The starting design is a 124-residue nanobody whose CDR2 and CDR3 loops rest against the helices of an Hpt domain-containing protein from Enterobacteriaceae. Every structure and binding outcome here is computed, not measured.

Target sequence: MSETSRAAFDEKRLAVLAQGNRSLMLTALRDAQRENRRDLEAARVAAREENYPSVKHHIHRLNGTAQLLGANELVNIAQRLEDRLPDAISTTELINVLDQIESSLNKLEQSIECFQS

Starting binder sequence: QVQLQESGGGLVQAGGSLKLSCTASGLDFSGYGLGWFRQIARKKREFVASISRIGGRTNYLDSVKGRFIISRDDAKNTLYLQMNSLKPEDTAVYYCAALEHLFITEYEDDYDYWGQGTQVTVSS

Predicted structure:
Amino acid sequence: MSETSRAAFDEKRLAVLAQGNRSLMLTALRDAQRENRRDLEAARVAAREENYPSVKHHIHRLNGTAQLLGANELVNIAQRLEDRLPDAISTTELINVLDQIESSLNKLEQSIECFQS
Amino acid sequence: QVQLQESGGGLVQAGGSLKLSCTASGLDFSGYGLGWFRQIARKKREFVASISRIGGRTNYLDSVKGRFIISRDDAKNTLYLQMNSLKPEDTAVYYCAALEHLFITEYEDDYDYWGQGTQVTVSS
């Protein structure tokens, strides 16, 4: 099984960052998911308030965490959204993209569960 | 209960160097991203540098890139800022800050804990 068949995060990249320490890799993955879910929730609140600069702030944080993990699907969605904020997106379209981010986080969660086992 | 404390500030001539330190009580730096901010009189604090919790990744304000070096020693619970080629424009109160997040960030509102600040004055 190749790492691309599990493509929700880059295990080799994390191993380099963690100097091969599996316990640290698992801690980083769990922390990343907690941080990403907090940022997604904050982005949803900001979107409902039409506070697009705040949405951009939280998506920027989520994108940075996703890049650290090598979570390429999540990076692609988050980067495209960040590039359109604050001016080039409707609230309806924004909410749809946030739903796509949530779906990608759920895939990432499943990959982390497989990595733990 | 958490206290961050900066040291190493002072008066220095332009072109000179200073090294700032920040230590913490009640908080283990190894669990945190760390940053330096500065406040020039009567202005908002501005980001200077940050260093990630894992992997040693750094980010710098453009105007200090190449002159300032952020580093951390988690065994000593200490954050450093080596400031070289100092300019009068670097005169400010420097603050260390910590945040419980993997991504290093430039936004001061993301940081959870702050020091009291140390004055750096660069004379011409």

Numbering runs sequentially along each chain, not by an antibody scheme. In CDR2, Arg53 forms a salt bridge with target Asp31, Ile54 meets target Leu17, and Arg57 lies against target Leu68. In CDR3, His101 engages target Glu35 and Arg61, Leu102 covers the area around target Ala28 and Ala32, and Phe103, Tyr107 and Asp110 line the target from His57 to Gly64.

Each mutant is compared with the baseline, the best design so far.

## Mutant 1

Is predicted binding lower or higher after Ile54Leu, Gly55Leu and Arg57Ile?

Far higher, and this becomes the baseline. Binder residue 54 moves from target Leu17 to Leu24, Thr27 and Ala28. Where glycine only grazes target Leu17, binder Leu55 covers target Leu17, Ala18, Leu24 and Leu68. Binder Ile57 meets target Leu17 and Leu68, removing a positive charge beside target Arg13. Better hydrophobic coverage probably helps, though no swap can be credited alone.

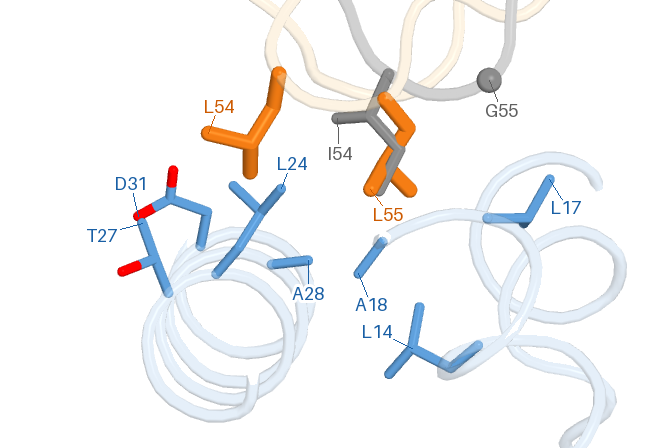
Ile54Leu and Gly55Leu are shown with old side chains gray, new ones orange, and target residues including Leu17, Leu24 and Ala28 blue. In every panel, a dashed line is a polar contact in that particular model; the discussion ignores those that don't recur across predictions.

## Mutant 2

Do Leu55Pro, Leu99Phe and Leu102Met leave binding better or worse than the baseline?

Far worse, by prediction, and the pose shifts. Proline only skims the hydrophobic patch that binder Leu55 fills, a likely cost. Binder Met102 leaves target Ala28 and Ala32 and loses the backbone hydrogen bond to Glu35, while binder Phe99 finds no stable contact.

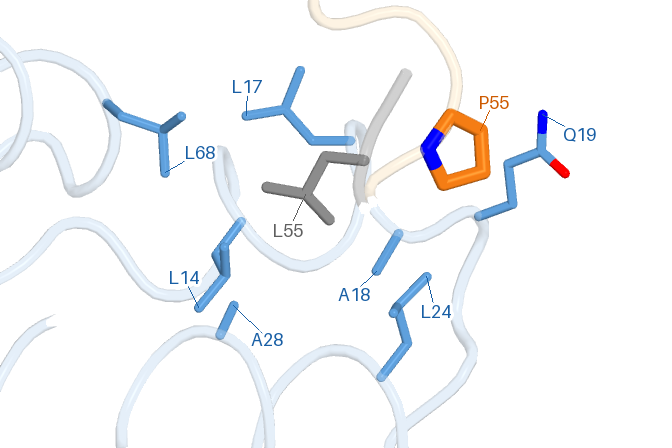
Leu55Pro appears beside target Leu17, Gln19 and Leu24.

## Mutant 3

Does the Leu102Tyr mutant gain or lose affinity?

It is predicted to lose affinity. Tyrosine keeps target Ala28 and Ala32 and reaches Leu68, but target Glu35 loses both its hydrogen bond to this residue's backbone and its salt bridge to binder Arg53. The larger ring may displace the loop.

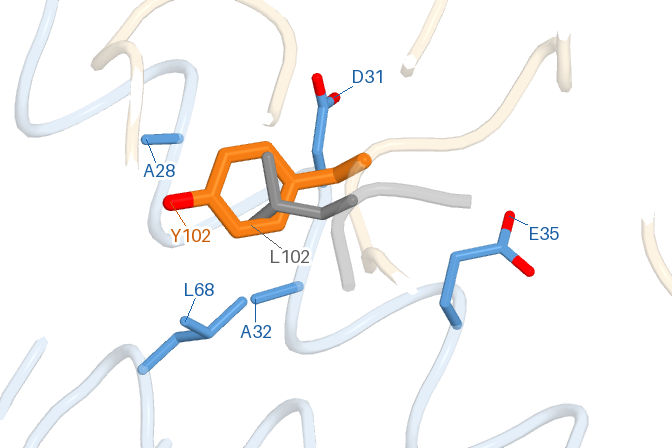
Leu102Tyr sits among target Ala28, Ala32, Glu35 and Leu68.

## Mutant 4

Is Glu100Arg enhancing, neutral or detrimental for affinity?

Detrimental, in the model. Glutamate only brushes target Glu35 and arginine holds no lasting contact, so direct contacts explain little. Elsewhere, binder Leu55 parts from target Leu68.

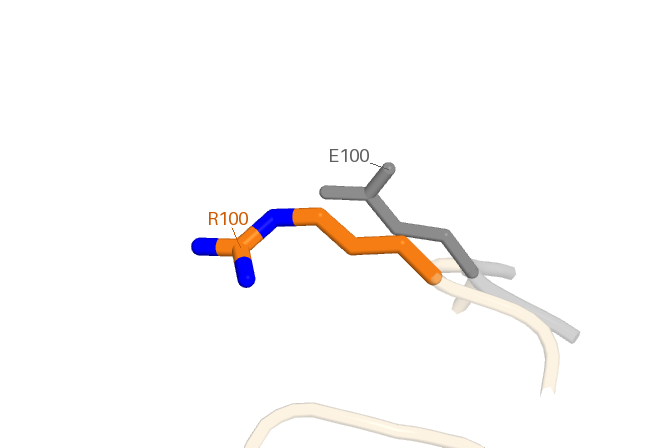
Glu100Arg is shown with no target residue near enough to draw.

## Mutant 5

Is Phe103Trp likely to hurt the interaction?

No, predicted binding stays about the same, and the baseline keeps phenylalanine. Both rings lie over target Gly64 and Thr65, where glycine's missing side chain presumably leaves room. Tryptophan adds target His60, while binder Ile57 loses target Leu68.

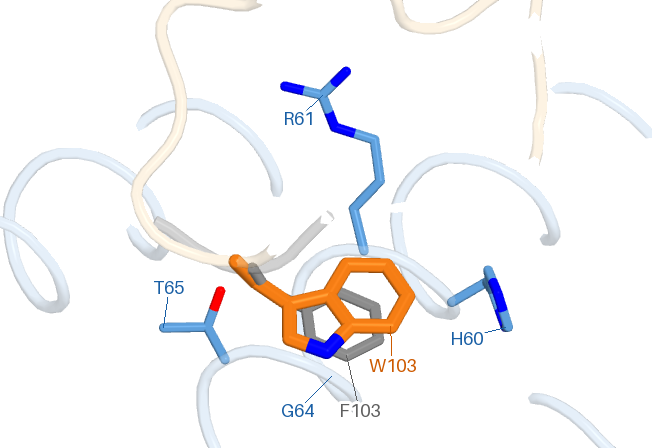
Phe103Trp faces target His60, Gly64 and Thr65.

## Mutant 6

Does computed binding go lower or higher with Ile57Met?

Lower. Isoleucine touches target Leu17 and Leu68, methionine only Leu17, and binder His101 also slips off target Arg61. A branched, less flexible side chain may fit better between the leucines.

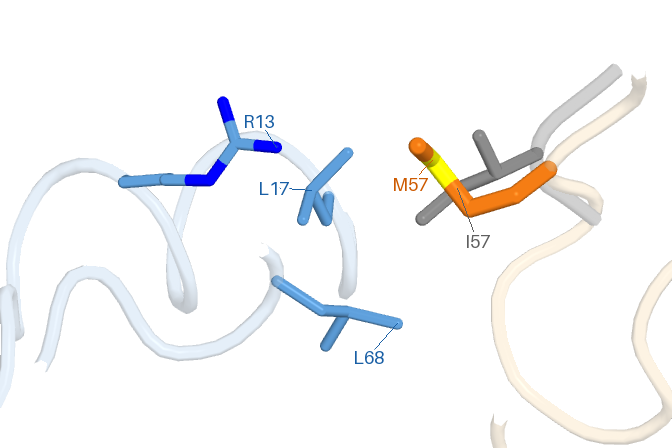
Ile57Met lies near target Arg13, Leu17 and Leu68.

## Mutant 7

With His101Glu, Leu102Trp and Phe103Thr, is binding better or worse?

Worse, as modelled. Binder Glu101 gains a salt bridge to target Arg61 but sits near the like charge of Glu35. Binder Trp102 reaches further than leucine, to target Thr65 and Leu69, and binder Thr103 trades ring packing for hydrogen bonds. The new contacts apparently fail to repay the repulsion and lost ring, though the effects cannot be separated.

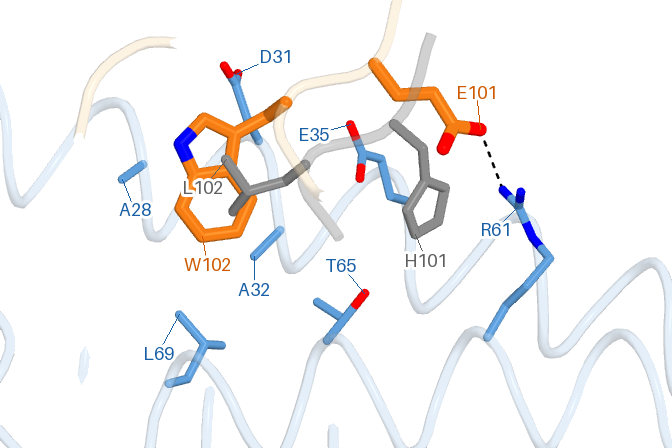
Leu102Trp and His101Glu appear with target Glu35, Arg61, Thr65 and Leu69.

## Mutant 8

Is affinity gained or lost with Leu54Ile and His101Gly?

A gain is predicted, and both swaps enter the baseline. Binder Ile54 adds target Asp31. Glycine gives up histidine's packing against target Glu35 and Arg61 and its hydrogen bond to Asp39. However, binder Glu100 now makes a backbone hydrogen bond to target Arg61, and binder Leu102 adds packing against target Asp31 and Glu35. Glycine may let the loop settle closer.

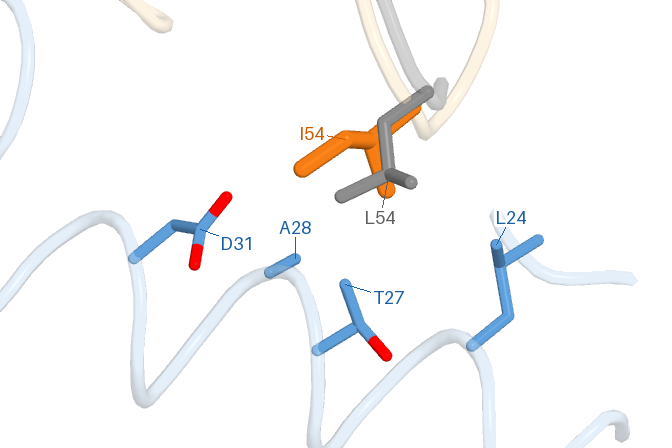
Leu54Ile sits beside target Leu24, Thr27, Ala28 and Asp31.

## Mutant 9

How does Gly101His rate: enhancing, neutral or detrimental?

Detrimental to predicted affinity. Histidine recovers its contacts with target Glu35, Asp39 and Arg61, but binder Glu100 and Leu102 lose their recent gains. This isolates glycine's benefit and suggests that the neighbors' fit outweighs histidine's own contacts.

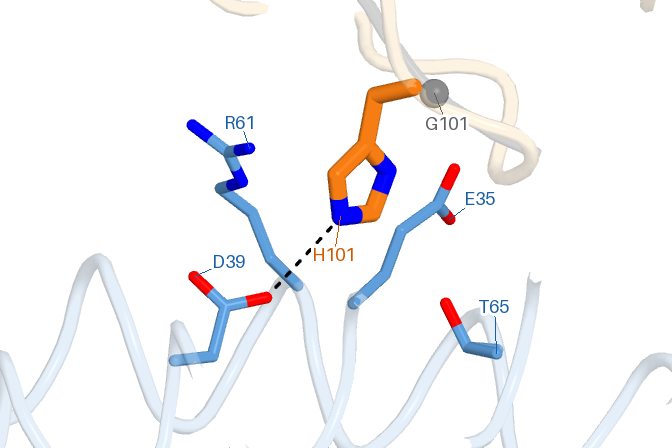
Gly101His is shown with target Glu35, Asp39 and Arg61.

## Mutant 10

Would Leu99Met, Glu100Asp and Phe103Ser hurt the interaction?

Yes, the predicted loss is large. Binder residue 99 remains peripheral, and binder Asp100 loses the backbone hydrogen bond to target Arg61. Serine makes hydrogen bonds but gives up the ring's packing across target His60, Arg61 and Gly64, plausibly part of the cost.

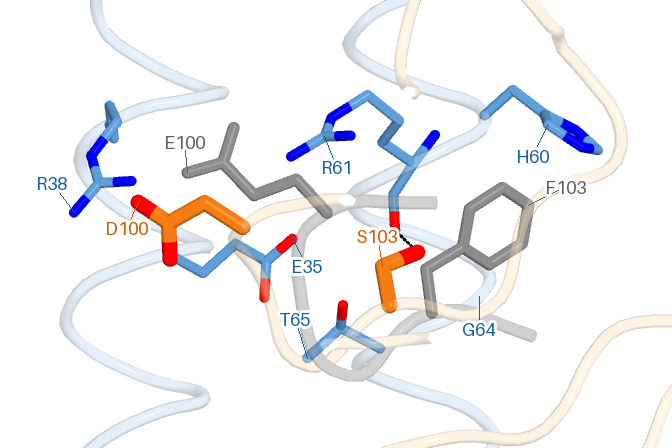
Phe103Ser and Glu100Asp appear near target Arg38, His60, Arg61 and Gly64.

## Mutant 11

After Gly101Asn and Phe103Glu, is binding lower or higher?

It is expected to be far lower. No reliable pose emerges, so new contacts cannot be read. The swaps remove glycine's flexibility and replace the ring over target Gly64 with a charge, and either could matter.

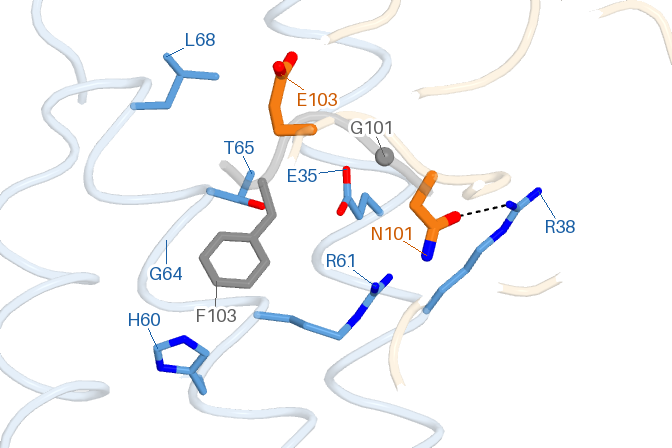
Phe103Glu and Gly101Asn are drawn with target Glu35, Arg61 and Gly64.

## Mutant 12

With Ile54Leu, does the nanobody hold the target more or less tightly than the baseline does?

More tightly, by prediction, so leucine returns to the baseline. It keeps target Leu24, Thr27 and Ala28 and drops Asp31, while binder Leu55 regains target Leu68. Branching further from the backbone may help its neighbor sit well.

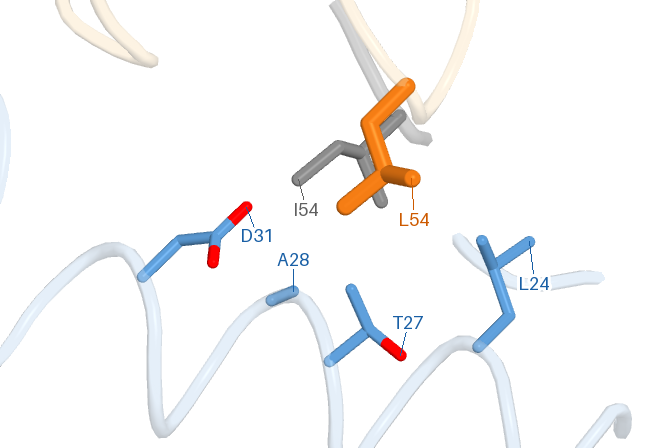
Ile54Leu faces target Leu24, Thr27, Ala28 and Asp31.

## Mutant 13

Does the mutant with Leu55Phe and Thr105Asn gain or lose affinity?

It loses a great deal of predicted affinity. Binder Phe55 reaches target Leu14 but leaves Leu68, and binder Ile57 comes off target Leu17. Binder residue 105 hardly meets target His60 in either form, so an oversized ring is the likelier, though unproven, cause.

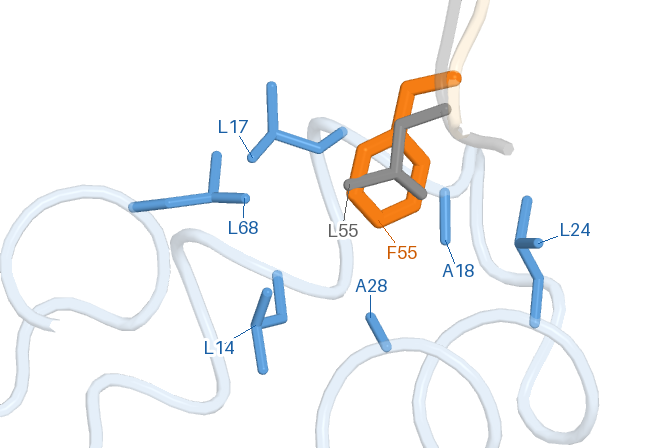
Leu55Phe sits among target Leu14, Leu17, Leu24 and Leu68.

## Mutant 14

On this baseline, is Phe103Trp enhancing, neutral or detrimental?

About neutral in the model, and it is not carried forward. Tryptophan keeps target Arg61 and Gly64 but loses His60. Elsewhere, binder Ile57 gains target Leu68, while binder Leu55 and Leu102 shed some packing. Either ring seems to serve.

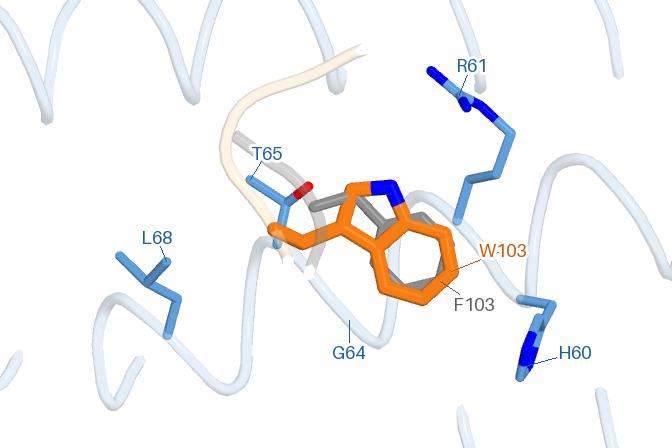
Phe103Trp appears with target His60, Arg61 and Gly64.

## Mutant 15

Are Arg53Ile, Leu55Asp and Leu102Phe likely to hurt binding?

Yes, predicted binding falls sharply, and the binder cannot be placed with confidence. The swaps remove salt bridges to target Asp31 and Glu35, bring a charge to the hydrophobic patch, and add bulk by target Ala28 and Ala32. Any of these could contribute.

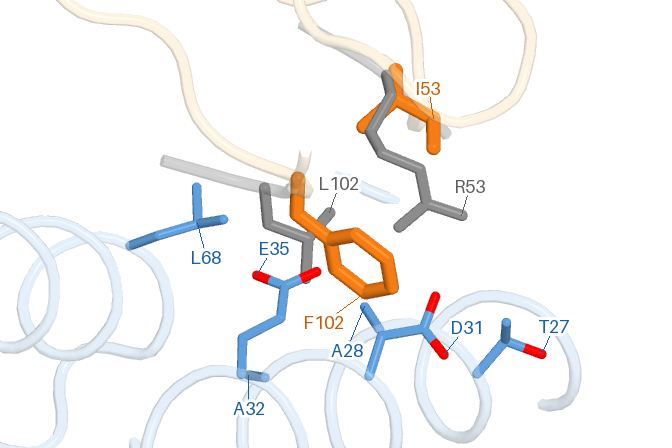
Leu102Phe and Arg53Ile are laid onto the baseline's pose, beside target Asp31, Ala32 and Glu35.

## Mutant 16

Is computed binding lower or higher with Leu54Gly and Leu55Thr?

Far lower, with no trustworthy pose. The two leucines cover the surface around target Leu17, Leu24 and Ala28, which glycine and the small, polar threonine probably cannot do.

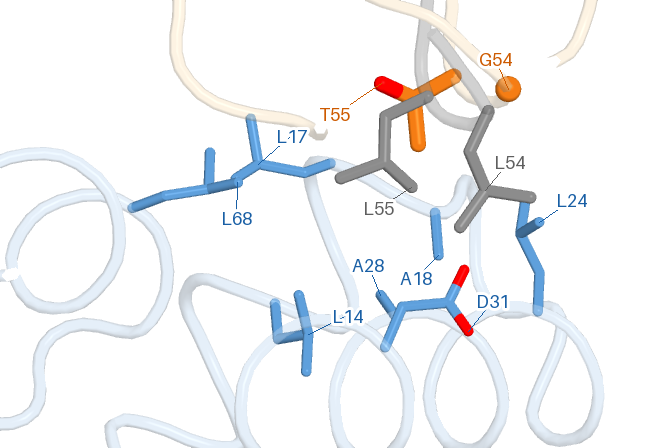
Leu55Thr and Leu54Gly are overlaid on the baseline's pose, near target Leu17, Leu24 and Ala28.

## What the target wants

The best design is mutant 12, carrying Ile54Leu, Gly55Leu, Arg57Ile and His101Gly. It is predicted to bind far better than the start, with a confidently modelled interface.

Final sequence: QVQLQESGGGLVQAGGSLKLSCTASGLDFSGYGLGWFRQIARKKREFVASISRLLGITNYLDSVKGRFIISRDDAKNTLYLQMNSLKPEDTAVYYCAALEGLFITEYEDDYDYWGQGTQVTVSS

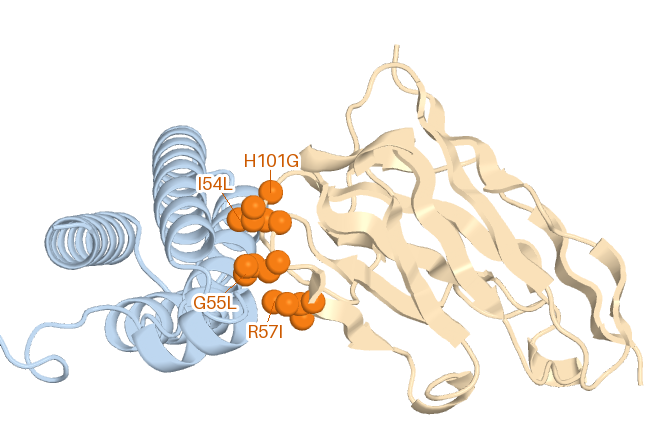
The final complex shows the target in pale blue and the binder in pale orange, with side chains that differ from the start as orange spheres.

The predictions favor branched aliphatic side chains in CDR2, with Leu54, Leu55 and Ile57 covering the target's patch around Leu17, Leu24, Ala28 and Leu68. Beside them, binder Arg53 pairs with target Asp31 and Glu35.

In CDR3, they favor keeping Glu100, with glycine at 101, leucine at 102 against target Ala28 and Ala32, and phenylalanine or tryptophan at 103 over target Gly64. Binder Asp110 adds a hydrogen bond to target His60.

Single swaps argue against isoleucine at binder position 54, methionine at 57, arginine at 100, histidine at 101 and tyrosine at 102. Combined swaps warn, less conclusively, against proline, polar or aromatic residues at 55 and small polar or charged residues at 103. Extra contacts from one side chain appear to be worth little when they unseat its neighbors.